Student: I'd like to understand how this 82-residue minibinder sits on its target, a helix-turn-helix domain-containing protein from Listeria.

The starting design is: SNMTKEEAIEKVKKLAARAAGKIRRDLKGILSDATIKRILNRLDSDKNELLAAAGKLTAEEIGDQARKILREVNEEVLDELQ

The target sequence is: MRQQQIDFKWLEENFLTANEAAEFLGISKQALLSLAKRNVLPFTKKGNMILFHRIDIELRLEKQQSLRKKYRPFEI

Tutor: All structures and binding outcomes here are computational estimates, and none has been measured. The binder lays its third helix across the target. Along it, Arg67 rests against target Ile55 and Leu59, while Arg71 meets target His53 and forms a salt bridge with Asp56. Binder Asn74 lies against target Trp10, Asn14 and Phe15, and binder Glu75 hydrogen-bonds to target Thr44 and His53. Farther on, binder Val77 and Leu81 touch target Trp10, and binder Leu78 touches target Lys46.

From the binder's first helix, Lys22 hydrogen-bonds to the backbone of target Glu13, and Arg25 pairs with that glutamate's charge. Binder Asp26 lies near the same negative charge, but touches target Trp10 and forms a salt bridge with Lys9. In the following binder loop, Leu27 meets target Trp10 and Ile30 meets target Ile6.

Student: Let's call the best design so far the baseline. What does the binder substitution E75H do in the first trial?

Tutor: Predicted binding is reduced. Binder Glu75 offers a carboxylate that accepts hydrogen bonds from target Thr44 and His53, whereas histidine offers a mostly neutral ring. Losing those bonds may be the cost, but the variant has no reliable placement in which to check.

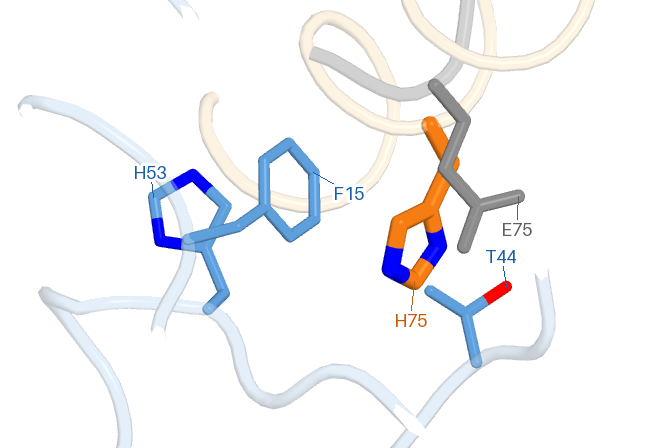
E75H is shown near target Phe15, Thr44 and His53, with the old side chain gray, the new one orange and target residues blue. In every panel, a dashed line is a polar contact in that particular model; the text counts only contacts that most of the models share.

Student: What about N74W together with D79Y?

Tutor: The pair is computed to be unfavorable. Binder Asn74 is already surrounded by target Trp10, Asn14 and Phe15, so a tryptophan might crowd them. Binder Asp79, on the same helix, only grazes target Lys46. The new arrangement is uncertain, and the two effects cannot be separated.

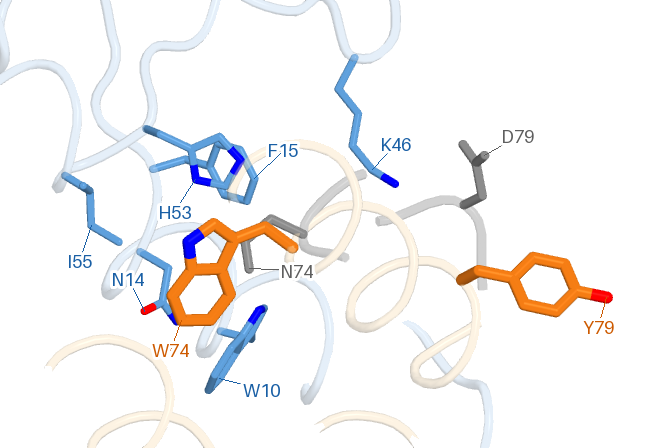
N74W and D79Y are shown with target Trp10, Asn14, Phe15, Lys46, His53 and Ile55.

Student: And N74L with V77I?

Tutor: This trial also reduces predicted binding. Leucine removes the polar amide of binder Asn74, while isoleucine adds a carbon where binder Val77 meets target Trp10. Extra hydrophobic surface helps only if it fits, and here it may not, though the complex is too uncertain to implicate either substitution.

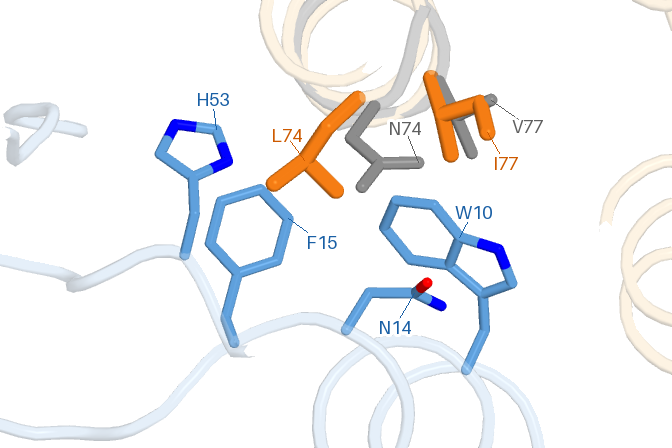
N74L and V77I are overlaid on the baseline pose beside target Trp10, Asn14, Phe15 and His53.

Student: How do R67Q and L78E fare together?

Tutor: They are computed to be unfavorable. Glutamine is shorter than binder Arg67 and may cover less of target Ile55 and Leu59. Glutamate could in principle pair with target Lys46, but it gives up the nonpolar surface that binder Leu78 lays against that lysine. Without a dependable pose, both explanations remain guesses.

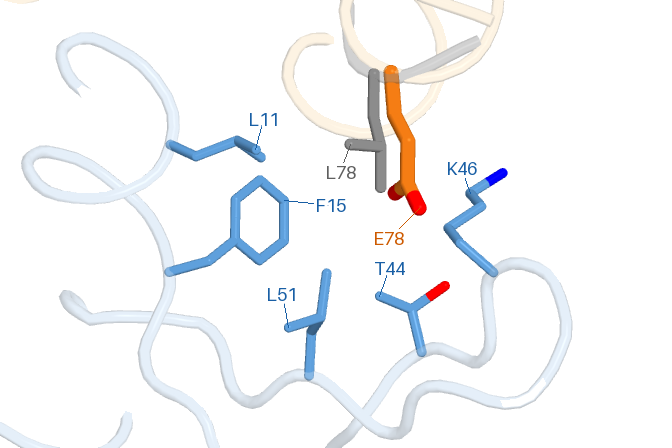
L78E is overlaid on the baseline pose among target Leu11, Phe15, Thr44, Lys46 and Leu51.

Student: What happens with I30Y and N74H?

Tutor: Predicted binding is reduced, so the starting design remains the baseline. Both substitutions introduce rings, one in the binder loop beside target Ile6 and one facing target Trp10, Asn14 and Phe15. Where those rings settle is unclear. Binder position 74 may prefer its small amide, but each replacement has come with another substitution.

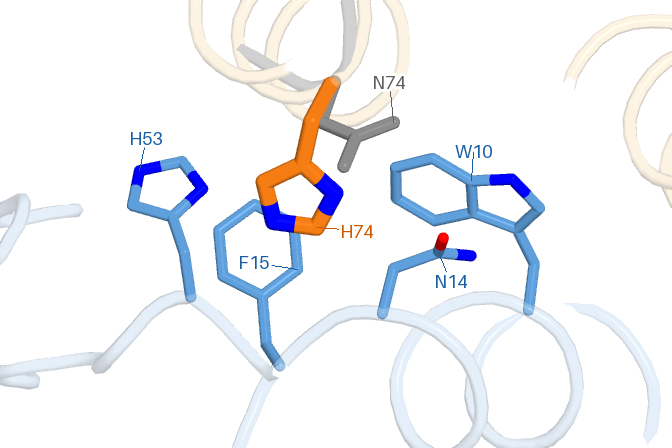
N74H is superimposed on the baseline pose near target Trp10, Asn14, Phe15 and His53.

Student: What does L70V do?

Tutor: Predicted binding is greatly improved, and Val70 enters the baseline. On the binder's third helix, Leu70 only brushes target Ile55, whereas valine sits against it. Binder Arg71 also gains packing against target Asp56, although binder Glu75 loses its hydrogen bond to target Thr44. A smaller side chain making better contact suggests that it lets the helix seat more snugly.

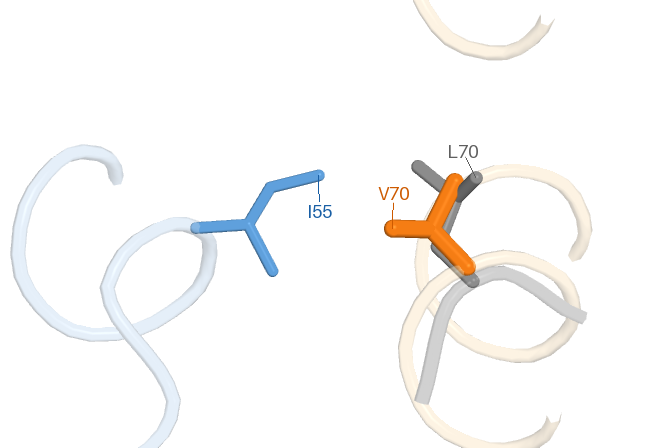
L70V is shown beside target Ile55.

Student: From that baseline, how does R67L fare?

Tutor: It is computed to be strongly unfavorable. Binder Arg67 spans target Ile55 and Leu59, but leucine keeps only Ile55. Arginine has a long hydrocarbon stem beneath its charged tip, and that reach may suit this nonpolar patch better than a shorter, greasier side chain does.

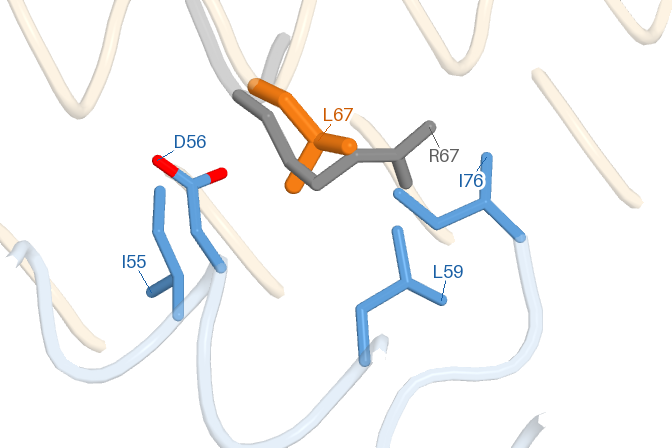
R67L is shown with target Ile55, Asp56, Leu59 and Ile76.

Student: And L27V?

Tutor: This substitution improves predicted binding and is carried forward alongside Val70. Both leucine and valine touch target Trp10 from the binder loop, so the contacts don't explain the gain. Valine has fewer conformations to give up on binding, which is one possible reason.

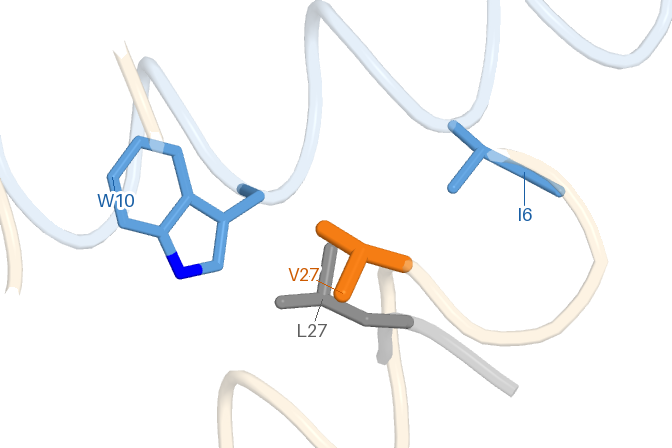
L27V is shown near target Ile6 and Trp10.

Student: What does E75H do with those two valines in place?

Tutor: Predicted binding is reduced, and Glu75 stays. Histidine, like the glutamate, touches target Thr44 and His53 and hydrogen-bonds to the latter. The differences lie elsewhere. Binder Asn74 switches its hydrogen bond from target Asn14 to His53, binder Arg71 loses packing against target Asp56, and binder Lys11 gains a salt bridge with target Glu62. This mixed exchange offers no clear cause.

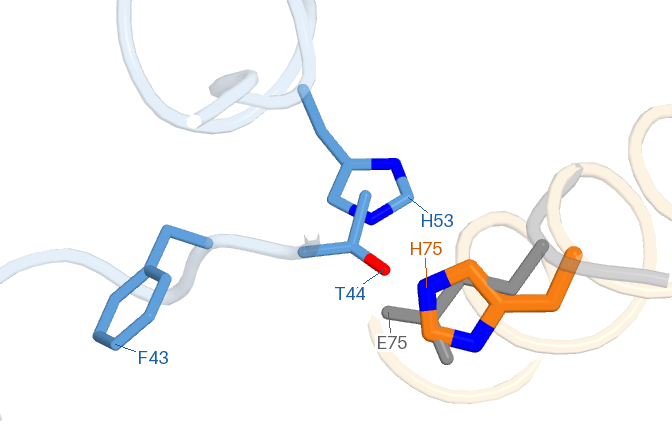
E75H is shown with target Phe43, Thr44 and His53.

Student: How about V77T?

Tutor: It sharply reduces predicted binding. Threonine has nearly valine's shape, but replaces a methyl with a hydroxyl where binder Val77 meets target Trp10. No trustworthy placement emerges. A reasonable inference is that burying a polar group against this aromatic ring is costly.

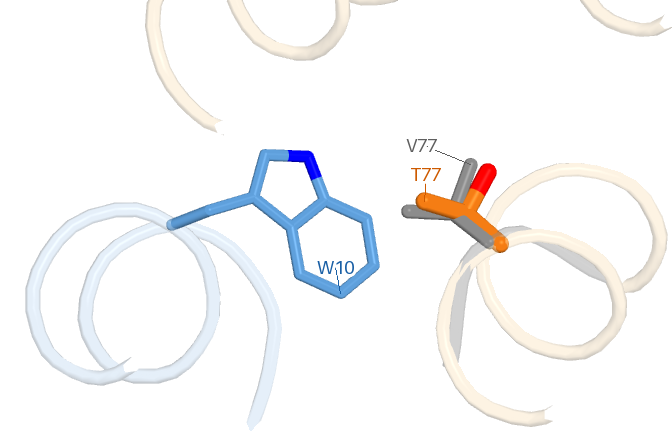
V77T is overlaid on the baseline pose beside target Trp10.

Student: What is the outcome for R25H?

Tutor: That trial is computed to be very unfavorable. Binder Arg25 forms a salt bridge with target Glu13, despite lying near the positive charge of target Lys9. Histidine is shorter and usually uncharged, so it probably cannot keep the bridge, although its actual contacts are unresolved.

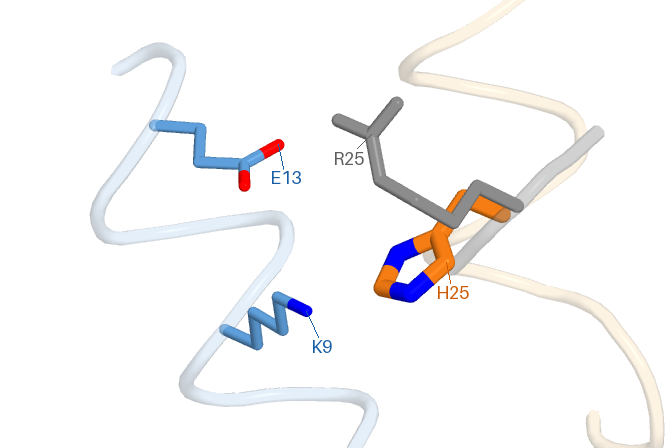
R25H is superimposed on the baseline pose near target Lys9 and Glu13.

Student: What about R71K combined with L78M?

Tutor: Predicted binding is greatly reduced. In the baseline, binder Arg71 lies against target Pro42, His53 and Asp56 and pairs with the aspartate's charge, while binder Leu78 touches target Phe15 and Lys46. Lysine keeps the charge but lacks the flat guanidinium group, and methionine stays nonpolar but loses the branch. Either change of shape could matter, and the variant cannot be placed with confidence.

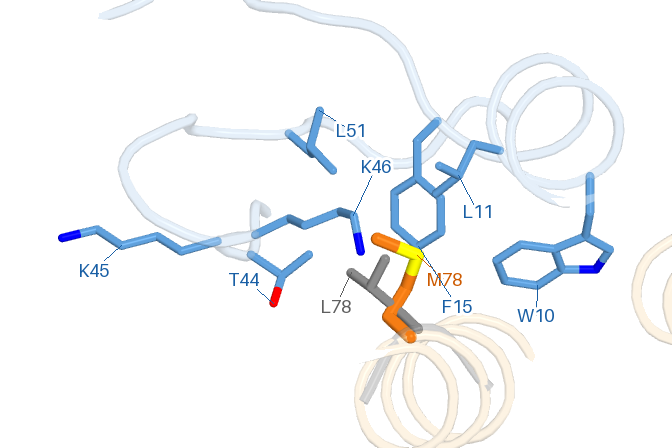
L78M is overlaid on the baseline pose amid target residues including Trp10, Phe15 and Lys46.

Student: And R25K with L78V?

Tutor: This pair is computed to be strongly unfavorable too. Both binder side chains become shorter, one facing target Glu13 and the other target Phe15 and Lys46. If position 25 is responsible, positive charge alone is insufficient there. Lost packing at position 78 is just as plausible, since the bound arrangement is uncertain.

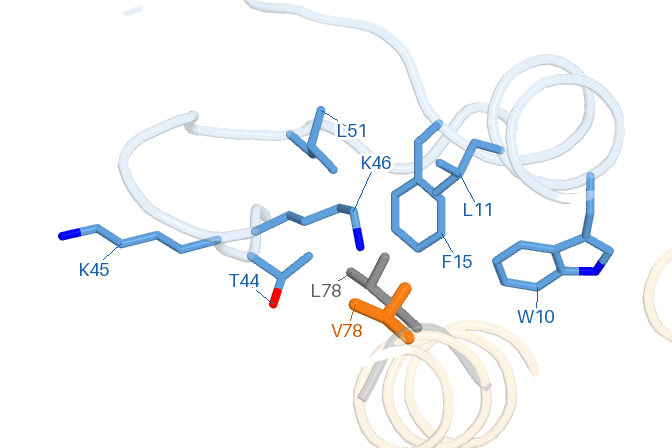
L78V is superimposed on the baseline pose amid target residues including Trp10, Phe15 and Lys46.

Student: How does V77L compare with the baseline?

Tutor: Its predicted binding is much reduced, with no convincing fit to inspect. Leucine preserves the nonpolar character of binder Val77 beside target Trp10, but is larger and branches farther out. Together with the threonine result, this suggests that the site is sensitive to both shape and polarity.

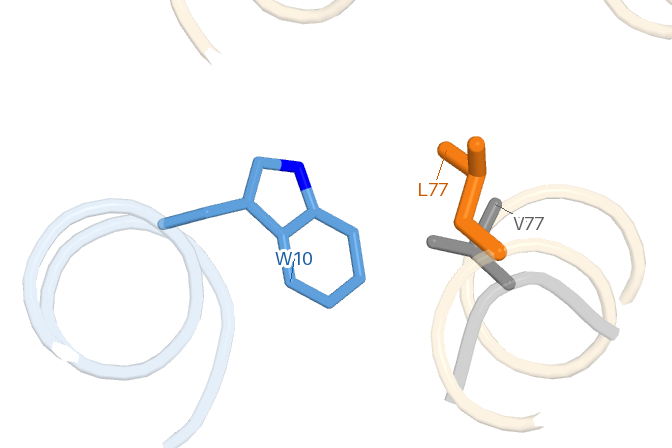
V77L is shown beside target Trp10.

Student: What happens when K22S and E75H come together?

Tutor: The combination is computed to be favorable, and both substitutions join the baseline. Binder Lys22 touches target Glu13 and hydrogen-bonds to its backbone and to Asn14. The much shorter serine instead bonds to target Trp10 and Asn14. Binder His75 still rests against target Thr44 and His53, but lacks the glutamate's hydrogen bond to His53.

Meanwhile, binder Asn74 leaves target Asn14 and bonds to His53. Binder Leu15 gains contact with target Ile55, and binder Arg18 comes near the like charge of target Arg54. Because E75H alone is unfavorable on the same baseline, Ser22 makes the difference when His75 is present, perhaps by letting the first helix settle closer. No trial shows what Ser22 does alongside Glu75.

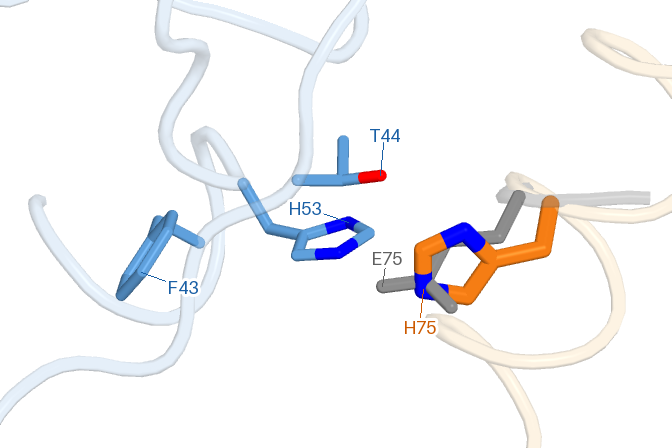
E75H is shown beside target Phe43, Thr44 and His53.

Student: What about V27M with H75Y?

Tutor: Predicted binding is greatly reduced. Binder Met27 still touches target Trp10. Binder Tyr75 keeps target Thr44, trades His53 for Phe15 and hydrogen-bonds to the backbone of target Phe43. New hydrogen bonds also link binder Asn74 to target Asn14 and the backbone of binder Leu78 to target Lys46.

However, binder Ser22 loses its bond to target Trp10, and binder Arg18 loses a salt bridge with target Glu58 as it leaves Arg54. The larger side chains may shift the binder at the first helix's expense, but neither can be singled out.

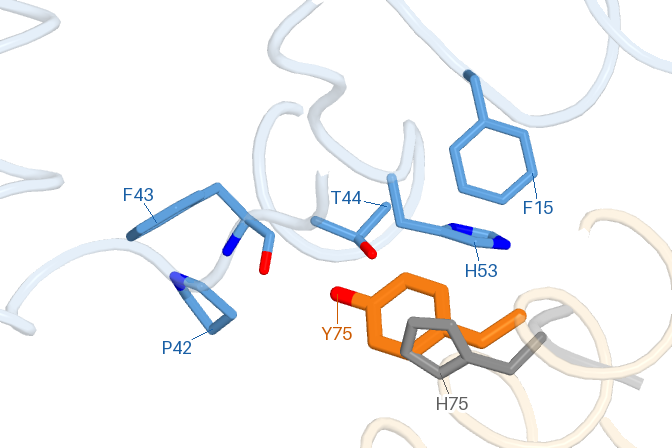
H75Y is shown with target Phe15, Pro42, Phe43, Thr44 and His53.

Student: And N2P?

Tutor: Predicted binding is essentially unchanged, and the baseline keeps Asn2. This position lies in a loop at the binder's amino terminus, where neither residue makes lasting contact with the target. That probably explains why proline's stiffer backbone matters so little.

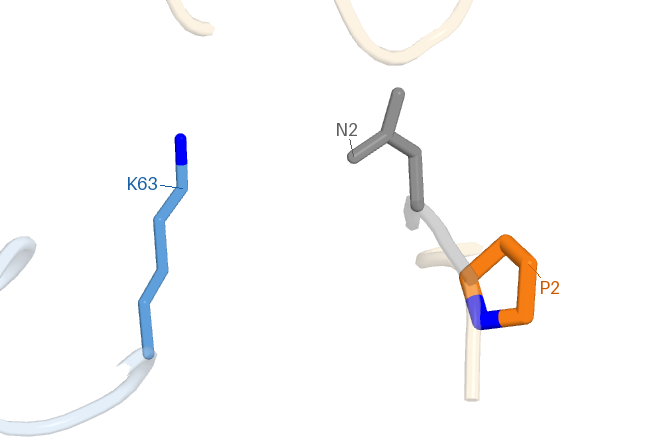
N2P is shown with target Lys63.

Student: Which design comes out best overall?

Tutor: It is the one carrying K22S, L27V, L70V and E75H. Its predicted binding is greatly improved over the start, and its interface is modelled with confidence.

Its sequence is: SNMTKEEAIEKVKKLAARAAGSIRRDVKGILSDATIKRILNRLDSDKNELLAAAGKLTAEEIGDQARKIVREVNHEVLDELQ

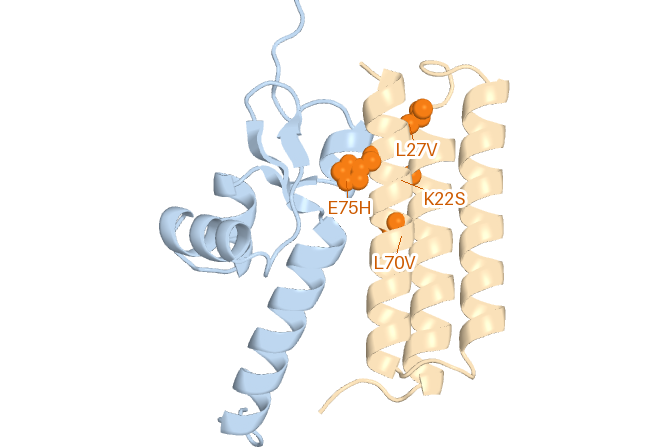
The whole final complex is shown with the target pale blue, the binder pale orange and side chains that differ from the start as orange spheres.

Student: So what does this target want from a binder?

Tutor: The predictions favor compact nonpolar side chains at two patches: binder Val27 and Val77 against target Trp10, joined by binder Leu78 and Leu81, and binder Val70 against target Ile55. They favor keeping long arginines at binder position 25 for target Glu13, at 67 for target Ile55 and Leu59, and at 71 for target Asp56. Small polar binder residues, Ser22 and Asn74, supply hydrogen bonds, and His75 is favored only in company with Ser22. The case for keeping binder Arg71, Asn74 and Leu78 is less direct, because they change only in paired substitutions.

The predictions argue against a hydroxyl or extra bulk at binder position 77, shorter side chains at 25 and 67, and, more tentatively, larger ones at 74. Across this surface they favor a close match of shape and reach over simply adding hydrophobic bulk.